# Antibody variants against a DC1 domain-containing protein

The target is a DC1 domain-containing protein from Musaceae: MTRIRHFTHPNCVLTLTCQQSFICNGCGVAGYGNSYRCNRCDFDLHESCAKCPQSISCSMHCHSLTLTQSGGCRTCSVCCQTTSQLVYQCGPCGFVAHPLCVQGRRC

The starting antibody Fv, numbered sequentially along each chain: VH: QITLKESGPTLVKPTQTLTLTCTFSGFSPVAPFVLDSWIRQPPGKALEWLASIGLQGDKYYNPSLKSRLTVTKDTSKNQVVLTMTNMDPVDTATYYCARLTEWGEWYWGQGTLVTVSS VL: DIQMTQSPSSLSTSVGDRVTITCRASQDIERDVAWYQQKPGKAPKLLIYDATTLRSGVASRFSGSGSGTDFTFTISSLQPEDVATYFCQQDYNVRFTFGQGTKLEIK

Backbone model:
């Protein structure tokens, strides 16, 4: 998959690009190697951030979770560690989790 | 079975407001990108983009028509709605809805002909 | 707005001939071009996206090439069912624009 569109950057197509280093505009954390990039906007996503489904169901929570960009500094409901900017959450329930903590699991 | 279906009136009088609905089925509910668009084609003329609405409700309008257009969506019904005010005979066209996916693929409805006349 | 200038406006040729249609963008749009076939009274049918990617289920005689500003659509061997109007579209930004179309007929 070399070219994708993503909700975090709907303005242009992101192209898989080999880089030495970058800052992910999805989660705010440094990345190395490949990114999904828009050169004209200087926008990068980790491959992992780009592959997160917009919504997910998992065994950890009875409602569907929505991928969103929060300000970080939340407590993951699964691992109890601090979250980054890109999280899965159920707003009404207050459930918040790292994408890796819930990814690939089903409720 | 991916489908898009336009519905709404086929005859509208000048100055009236047109409301069209597009109903989607067969698409993945977990895709990280969707852009739903309204595009029209006057008889014998080029396609013209009108408006789009994105996954998070972000809206985009053709600047030459922006004052007349409203696009909304109802995710519970898998529907996107276009409202176009102050219709004129020059607005007679086939109106299409179309979806752009995360892969860059476009899916189109069959279109609905809207005739604006007295 | 990005203008898509398509040529020729019409073309009459024989079954088995190679058909070439071009689109020129008013600015660099990378590979963000789609090509459509439209028959009278029907919706546009997507044939090619991302300039060169053939949509699943589309005949292999159709192809696309180009990047930047100049794009080419080719039918390698014209068939009777290929009589239609063909359009290019840019999806480089969310102000989508279309070529005026090329009406293809058989002599």
């Amino acid at each position: 998959m070399t070219r994708i569109r993503h909700f975090t950057h709907p303005n242009c197509v992101l192209t898989l690009t080999c880089q030495q280093s970058f800052i992910c505009n999805g989660c705010g954390v440094a990345g190395y190697g490949n990114s999904y990039r828009c050169n004209r906007c200087d926008f990068d996503l980790h491959e992992s951030c780009a592959k997160c489904p917009q919504s997910i169901s998992c065994s950890m929570h009875c409602h569907s979770l929505t991928l969103t960009q929060s300000g970080g500094c939340r407590t993951c409901s699964v691992c109890c560690q601090t979250t980054s900017q890109l999280v899965y959450q159920c707003g009404p329930c207050g459930f918040v989790a790292h994408p890796l903590c819930v990814q690939g699991r089903r409720c | 079975q991916i489908t898009l279906k336009e519905s709404g009136p086929t005859l509208v009088k000048p100055t009236q407001t047109l409301t069209l609905t597009c109903t989607f089925s067969g698409f993945s509910p977990v895709a990280p990108f969707v852009l739903d668009s309204w595009i029209r084609q006057p008889p014998g003329k080029a396609l013209e983009w009108l408006a789009s609405i994105g996954l998070q409700g972000d809206k985009y309008y053709n600047p030459s028509l922006k004052s007349r257009l409203t696009v909304t969506k109802d995710t519970s019904k898998n529907q996107v709605v276009l409202t176009m005010t102050n219709m004129d005979p020059v607005d007679t066209a086939t109106y299409y809805c179309a979806r752009l996916t995360e892969w860059g693929e476009w899916y189109w409805g069959q279109g609905t002909l809207v005739t604006v006349s007295s | 707005d990005i203008q898509m200038t398509q040529s020729p406006s019409s073309l009459s040729t024989s079954v088995g001939d190679r058909v070439t249609i071009t689109c020129r963008a008013s600015q660099d749009i990378e590979r963000d071009v789609a090509w459509y076939q439209q028959k009278p009274g029907k919706a546009p049918k997507l044939l090619i996206y991302d300039a060169t990617t053939l949509r699943s289920g589309v005949a292999s005689r159709f192809s696309g090439s180009g990047s930047g500003t100049d794009f080419t659509f080719t039918i390698s061997s014209l068939q009777p069912e290929d009589v239609a109007t063909y359009f290019c579209q840019q999806d480089y930004n969310v102000r989508f624009t279309f070529g005026q179309g090329t009406k293809l007929e058989i002599k």

All structures and changes in binding described here are computed predictions, and none has been checked by experiment.

## What do heavy L to Q at position 100 and light Y to V at position 92 do?

The variant scores level with the start, which remains the working design. Heavy Q100 rests against target R5, as leucine did. Light V92 gives up tyrosine's hydrogen bonds and packing with target R40, while light E30 gains a salt bridge to target R3 that may compensate.

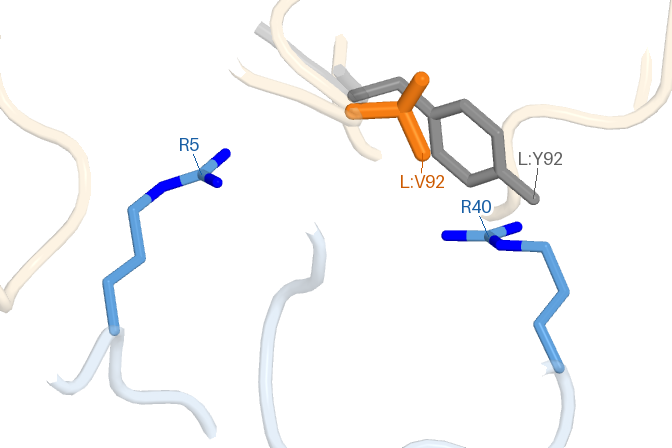
Light Y to V at position 92, with the old side chain gray, the new one orange and target R5 and R40 blue. The close-ups each come from a single predicted structure, whose polar contacts are dashed; the text counts only contacts that most of the models share.

## How does heavy F to W at position 33 fare?

It scores below the working design and is dropped. Heavy F33 lies against target R5, H6 and P10. The larger tryptophan may crowd that spot, but the variant cannot be placed reliably enough to tell.

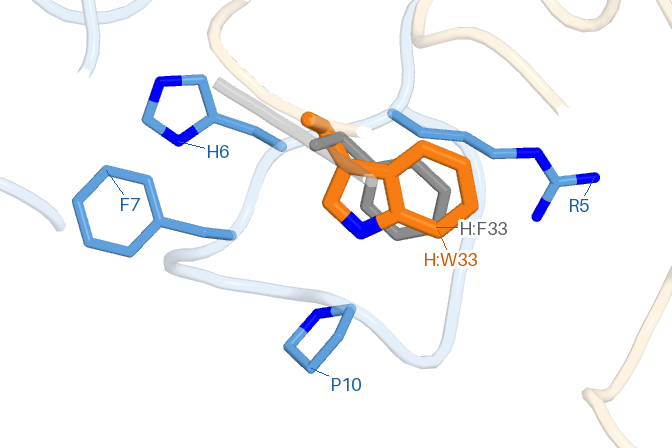
Heavy F to W at position 33, beside target R5, H6, F7 and P10.

## What about heavy P to A at position 32 with light E to D at position 30?

No real change is expected, and neither mutation is kept. Heavy A32 retains the backbone hydrogen bond with target F7 but loses proline's packing on target H6. Light D30 forms a salt bridge with target R3, which glutamate only grazed. Elsewhere, heavy V30 loses its hydrogen bond with target Q54, so gains and losses may cancel.

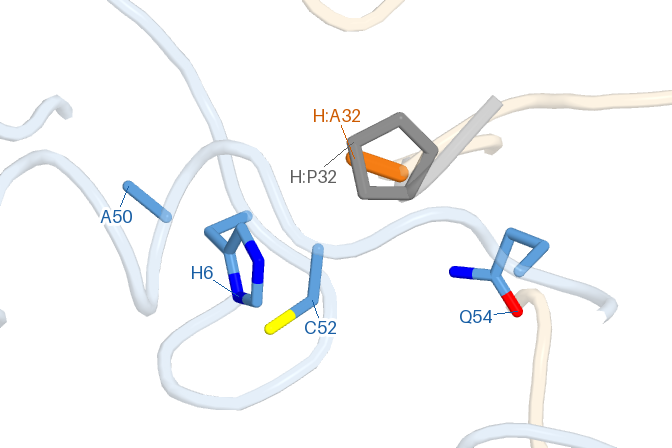
Heavy P to A at position 32, beside target H6, A50, C52 and Q54.

## What follows from heavy P to Q at position 32, heavy G to W at position 104 and light D to Y at position 50?

Together they are expected to hurt, so the working design stands. They replace a proline touching target H6, a glycine near target R5 and an aspartate paired with target R3. Added bulk is a plausible cause, but no dependable structure emerges and no single mutation can be blamed.

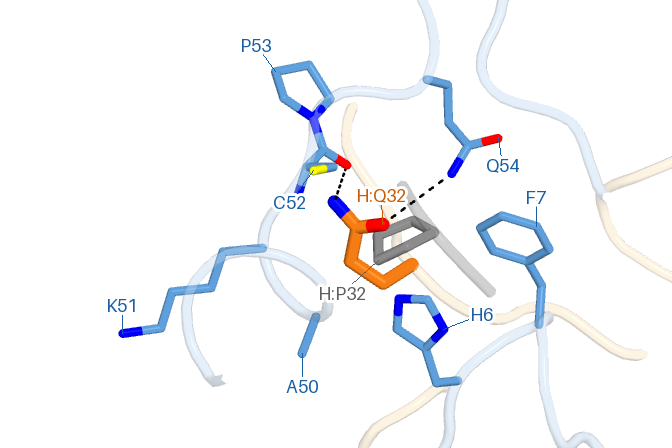
Heavy P to Q at position 32, near target H6, F7 and A50 through Q54.

## How do heavy V to M at position 30, light E to W at position 30 and light N to L at position 93 compare?

This variant scores far below the working design and is discarded. Heavy V30 had a backbone hydrogen bond with target Q54, while light E30 only brushed target R3, and light N93 target N11 and R40. The new arrangement is uncertain, and the old contacts do not explain so large a drop.

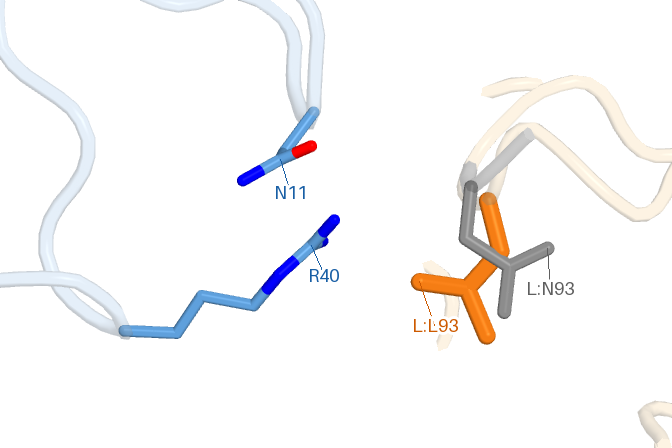
Light N to L at position 93, overlaid on the earlier design's pose near target N11 and R40.

## What happens with heavy P to R at position 32 and heavy L to F at position 100?

The pair scores about even with the working design and is not retained. Heavy R32 keeps proline's contacts and adds hydrogen bonds to the backbone of target A50, K51 and C52. Heavy F100 still meets target R5. Backbone hydrogen bonds to target Q54 and R40 disappear elsewhere, perhaps offsetting the additions.

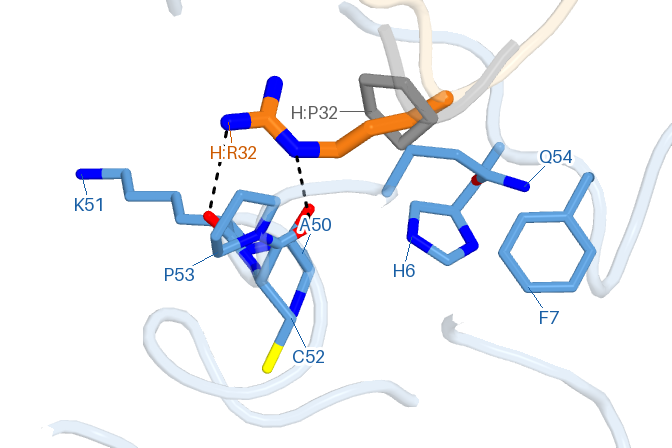
Heavy P to R at position 32, near target H6, F7 and A50 through Q54.

## Does light Y to Q at position 92 make a difference?

It is expected neither to help nor to hurt, and tyrosine stays. Light Q92 leans on target R40 without tyrosine's hydrogen bonds, suggesting that those bonds contribute little.

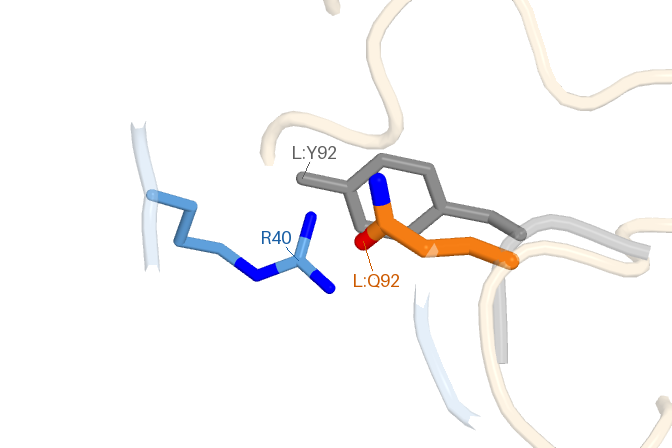
Light Y to Q at position 92, beside target R40.

## What comes of light D to Y at position 50 and light N to S at position 93?

They are expected to hurt greatly and are left behind. Tyrosine removes the charge that paired light D50 with target R3 and adds a bulky ring, while serine shortens a residue with little target contact. Without a trustworthy model of the complex, the cause remains open.

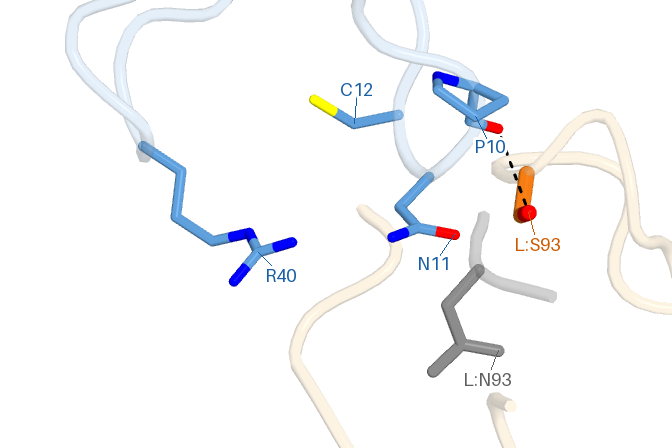
Light N to S at position 93, beside target P10, N11, C12 and R40.

## How do heavy Q to L at position 56 and heavy W to F at position 103 fare?

They score on a par with the working design, which is unchanged. Heavy L56 keeps contact with target F7 and adds target Q69, whereas the smaller heavy F103 holds target M1 but loses target I4. Packing on target H6 also passes from heavy P32 to heavy V34, in what looks like an even trade.

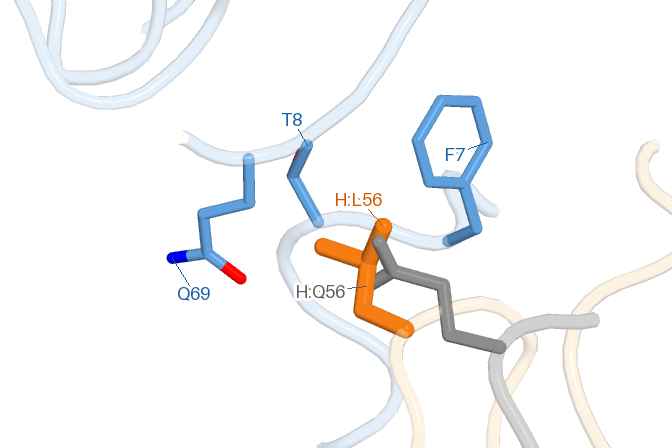
Heavy Q to L at position 56, beside target F7, T8 and Q69.

## What does heavy V to N at position 30 do?

This variant scores above the working design and replaces it. Heavy N30 settles against target S55, giving up valine's backbone hydrogen bond with target Q54. Along the loop, heavy V34 gains packing on target R5, H6 and P10, while heavy P32 releases target H6 and F7 and heavy F33 leaves target R5. The benefit may come from a resettled loop more than from asparagine's own contact.

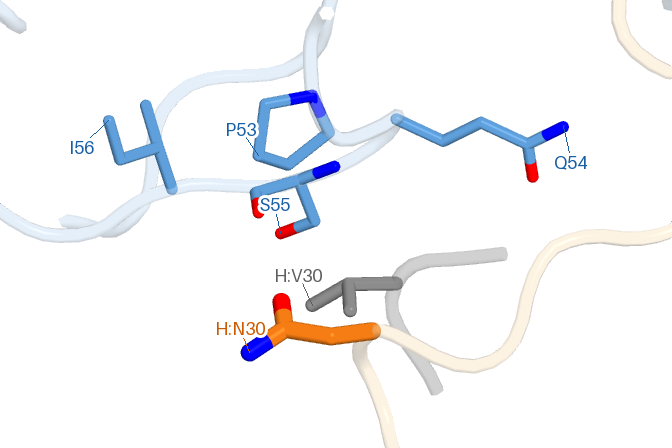
Heavy V to N at position 30, beside target P53, Q54, S55 and I56.

## What about heavy E to R at position 102 with light Y to I at position 92?

The result scores level with the new working design, and neither mutation is adopted. Heavy R102 preserves the backbone hydrogen bond with target R5, which needs no particular side chain, and reaches target I4 and A50. Light I92 loses the hydrogen bonds to target R40, while its neighbors engage target N11.

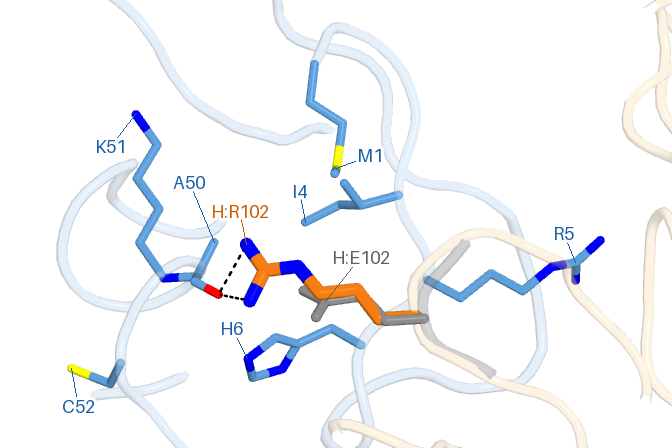
Heavy E to R at position 102, near target I4, R5, H6 and A50.

## What follows from heavy L to Y at position 55 and light E to Y at position 30?

The variant scores far below the working design and is dropped. Heavy L55 had nestled against target F7 and Q54, and light E30 by now had a salt bridge with target R3. Tyrosine may crowd the first site and removes the charge at the second, though the variant's placement is too uncertain to say which matters.

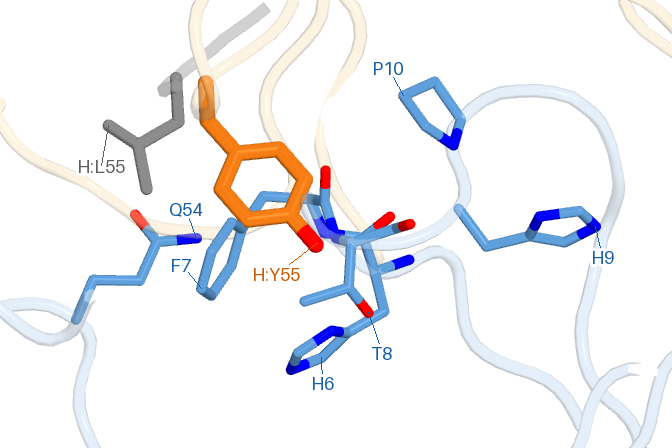
Heavy L to Y at position 55, overlaid on the earlier design's pose near target H6 through P10 and Q54.

## Does light D to N at position 50 make a difference?

Little change is expected, and aspartate stays. Similar in size but neutral, light N50 loses the salt bridge with target R3 and makes no lasting contact. Light E30 and D32 also pair with that arginine, which may make this charge dispensable. Lost charge alone therefore seems unlikely to explain the earlier variants with tyrosine here.

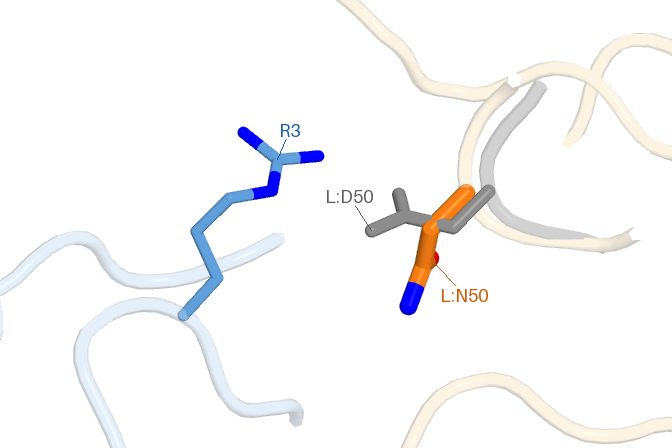
Light D to N at position 50, beside target R3.

## What happens with heavy F to T at position 33 and light Y to D at position 92?

The pair is expected to help, and both enter the working design. Heavy T33 keeps the backbone hydrogen bond to target Q54 that phenylalanine makes at this stage. Light D92 retains a backbone hydrogen bond to target R40 and adds a salt bridge, while light N93 and V94 engage target N11. Charge pairing is a plausible reason, but neither mutation is tested alone.

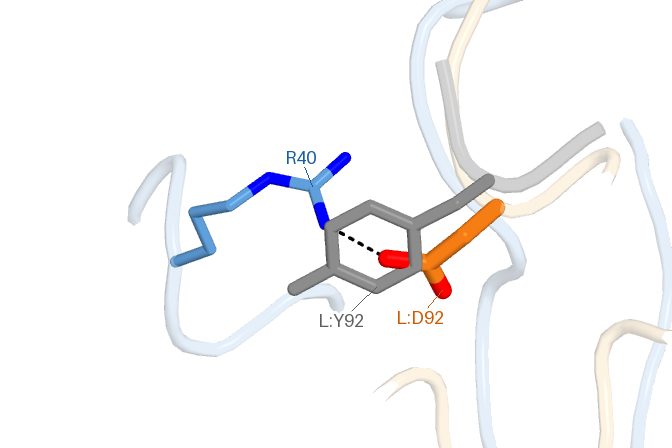
Light Y to D at position 92, beside target R40.

## How do heavy V to A at position 34, heavy G to L at position 104 and light V to T at position 94 compare?

They score above the working design, and all are carried forward. Where glycine hardly reached target R5, heavy L104 fits against target R3, I4, R5 and V13. Heavy A34 keeps only target R5, light T94 keeps only target N11, and light D91 loses its salt bridge with target R5. Leucine's nonpolar packing may outweigh these losses.

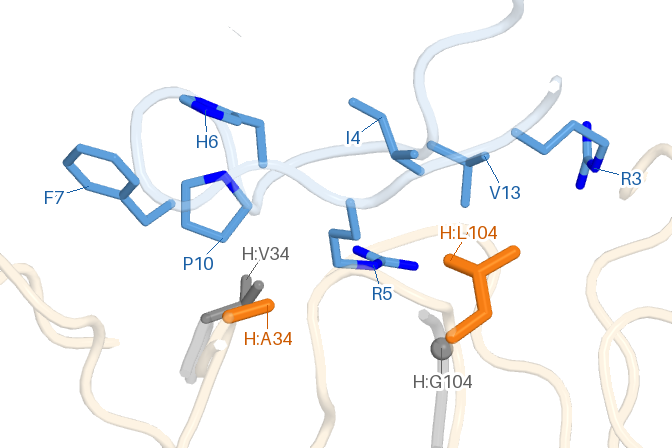
Heavy V to A at position 34 and G to L at position 104, near target R3 through F7, P10 and V13.

## What does heavy L to V at position 104 do?

It is expected to hurt badly, so leucine stays. The shorter heavy V104 touches only target I4, losing target R3, R5 and V13, and neighboring heavy W103 slips off target I4. This isolated mutation suggests that leucine's reach and shape matter.

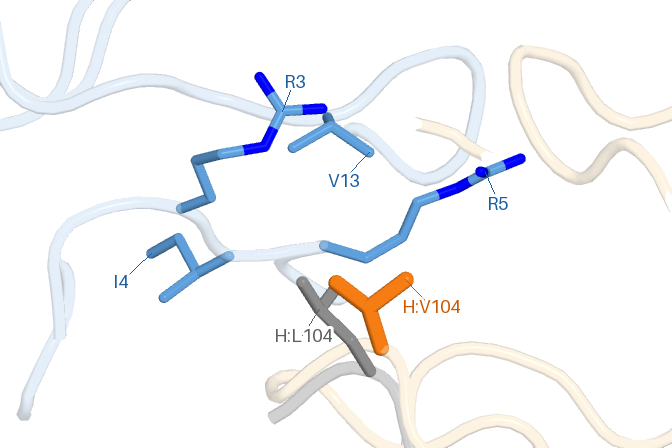
Heavy L to V at position 104, beside target R3, I4, R5 and V13.

## How does heavy Y to E at position 60 fare?

It scores about the same as the working design and is not kept. Tyrosine's ring lay against target P10, whereas heavy E60 finds no stable partner. Heavy L104 and light D32 also lose touch with target V13, so these contacts appear nonessential.

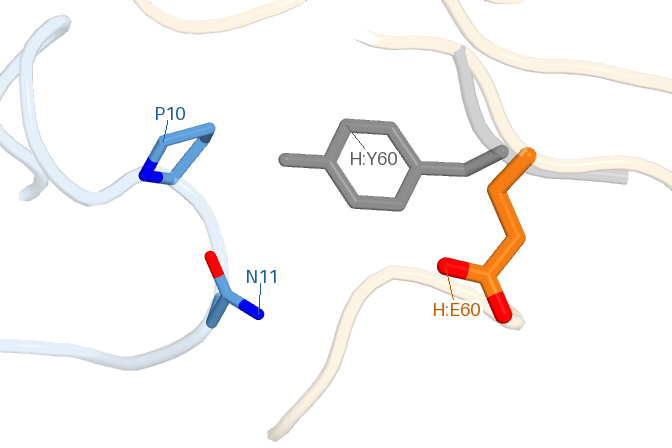
Heavy Y to E at position 60, beside target P10 and N11.

## Which design comes out on top?

The best design carries heavy N30, T33, A34 and L104 with light D92 and T94. It scores far above the start, and its interface is predicted with confidence.

Its sequence is: VH: QITLKESGPTLVKPTQTLTLTCTFSGFSPNAPTALDSWIRQPPGKALEWLASIGLQGDKYYNPSLKSRLTVTKDTSKNQVVLTMTNMDPVDTATYYCARLTEWLEWYWGQGTLVTVSS VL: DIQMTQSPSSLSTSVGDRVTITCRASQDIERDVAWYQQKPGKAPKLLIYDATTLRSGVASRFSGSGSGTDFTFTISSLQPEDVATYFCQQDDNTRFTFGQGTKLEIK

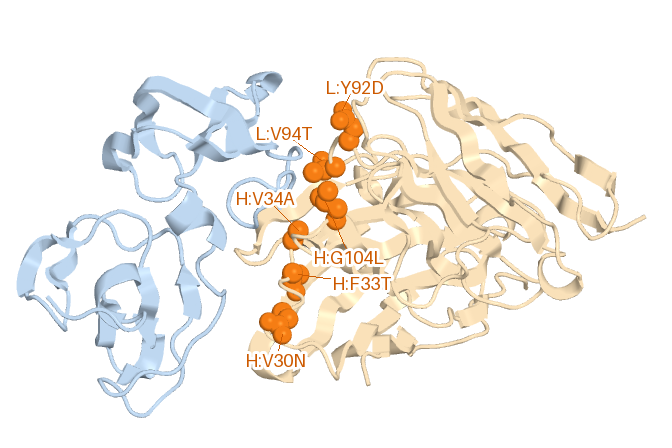
The final complex, with the target pale blue, the binder pale orange and side chains that differ from the start as orange spheres.

## What does this target want from a binder?

The predictions favor close packing along target R3 to F7, with acidic partners for target R3 and R40. The clearest preference is leucine at heavy 104, beside heavy W103 on target M1 and I4 and a backbone hydrogen bond from heavy 102 to target R5. Light E30, D32 and D50 surround target R3, although the charge on light D50 seems expendable. Heavy L55 and Q56 cover target F7.

Asparagine is favored at heavy 30. Aspartate at light 92, facing target R40, is favored together with threonine at heavy 33, while heavy A34 and light T94 are supported only in company with heavy L104. Heavy 60 and 100 tolerate quite different side chains.

The predictions argue against valine at heavy 104 and tryptophan at heavy 33. Large aromatic residues at light 30, light 50, heavy 55 and heavy 104 also warrant caution, though each appears only alongside other mutations.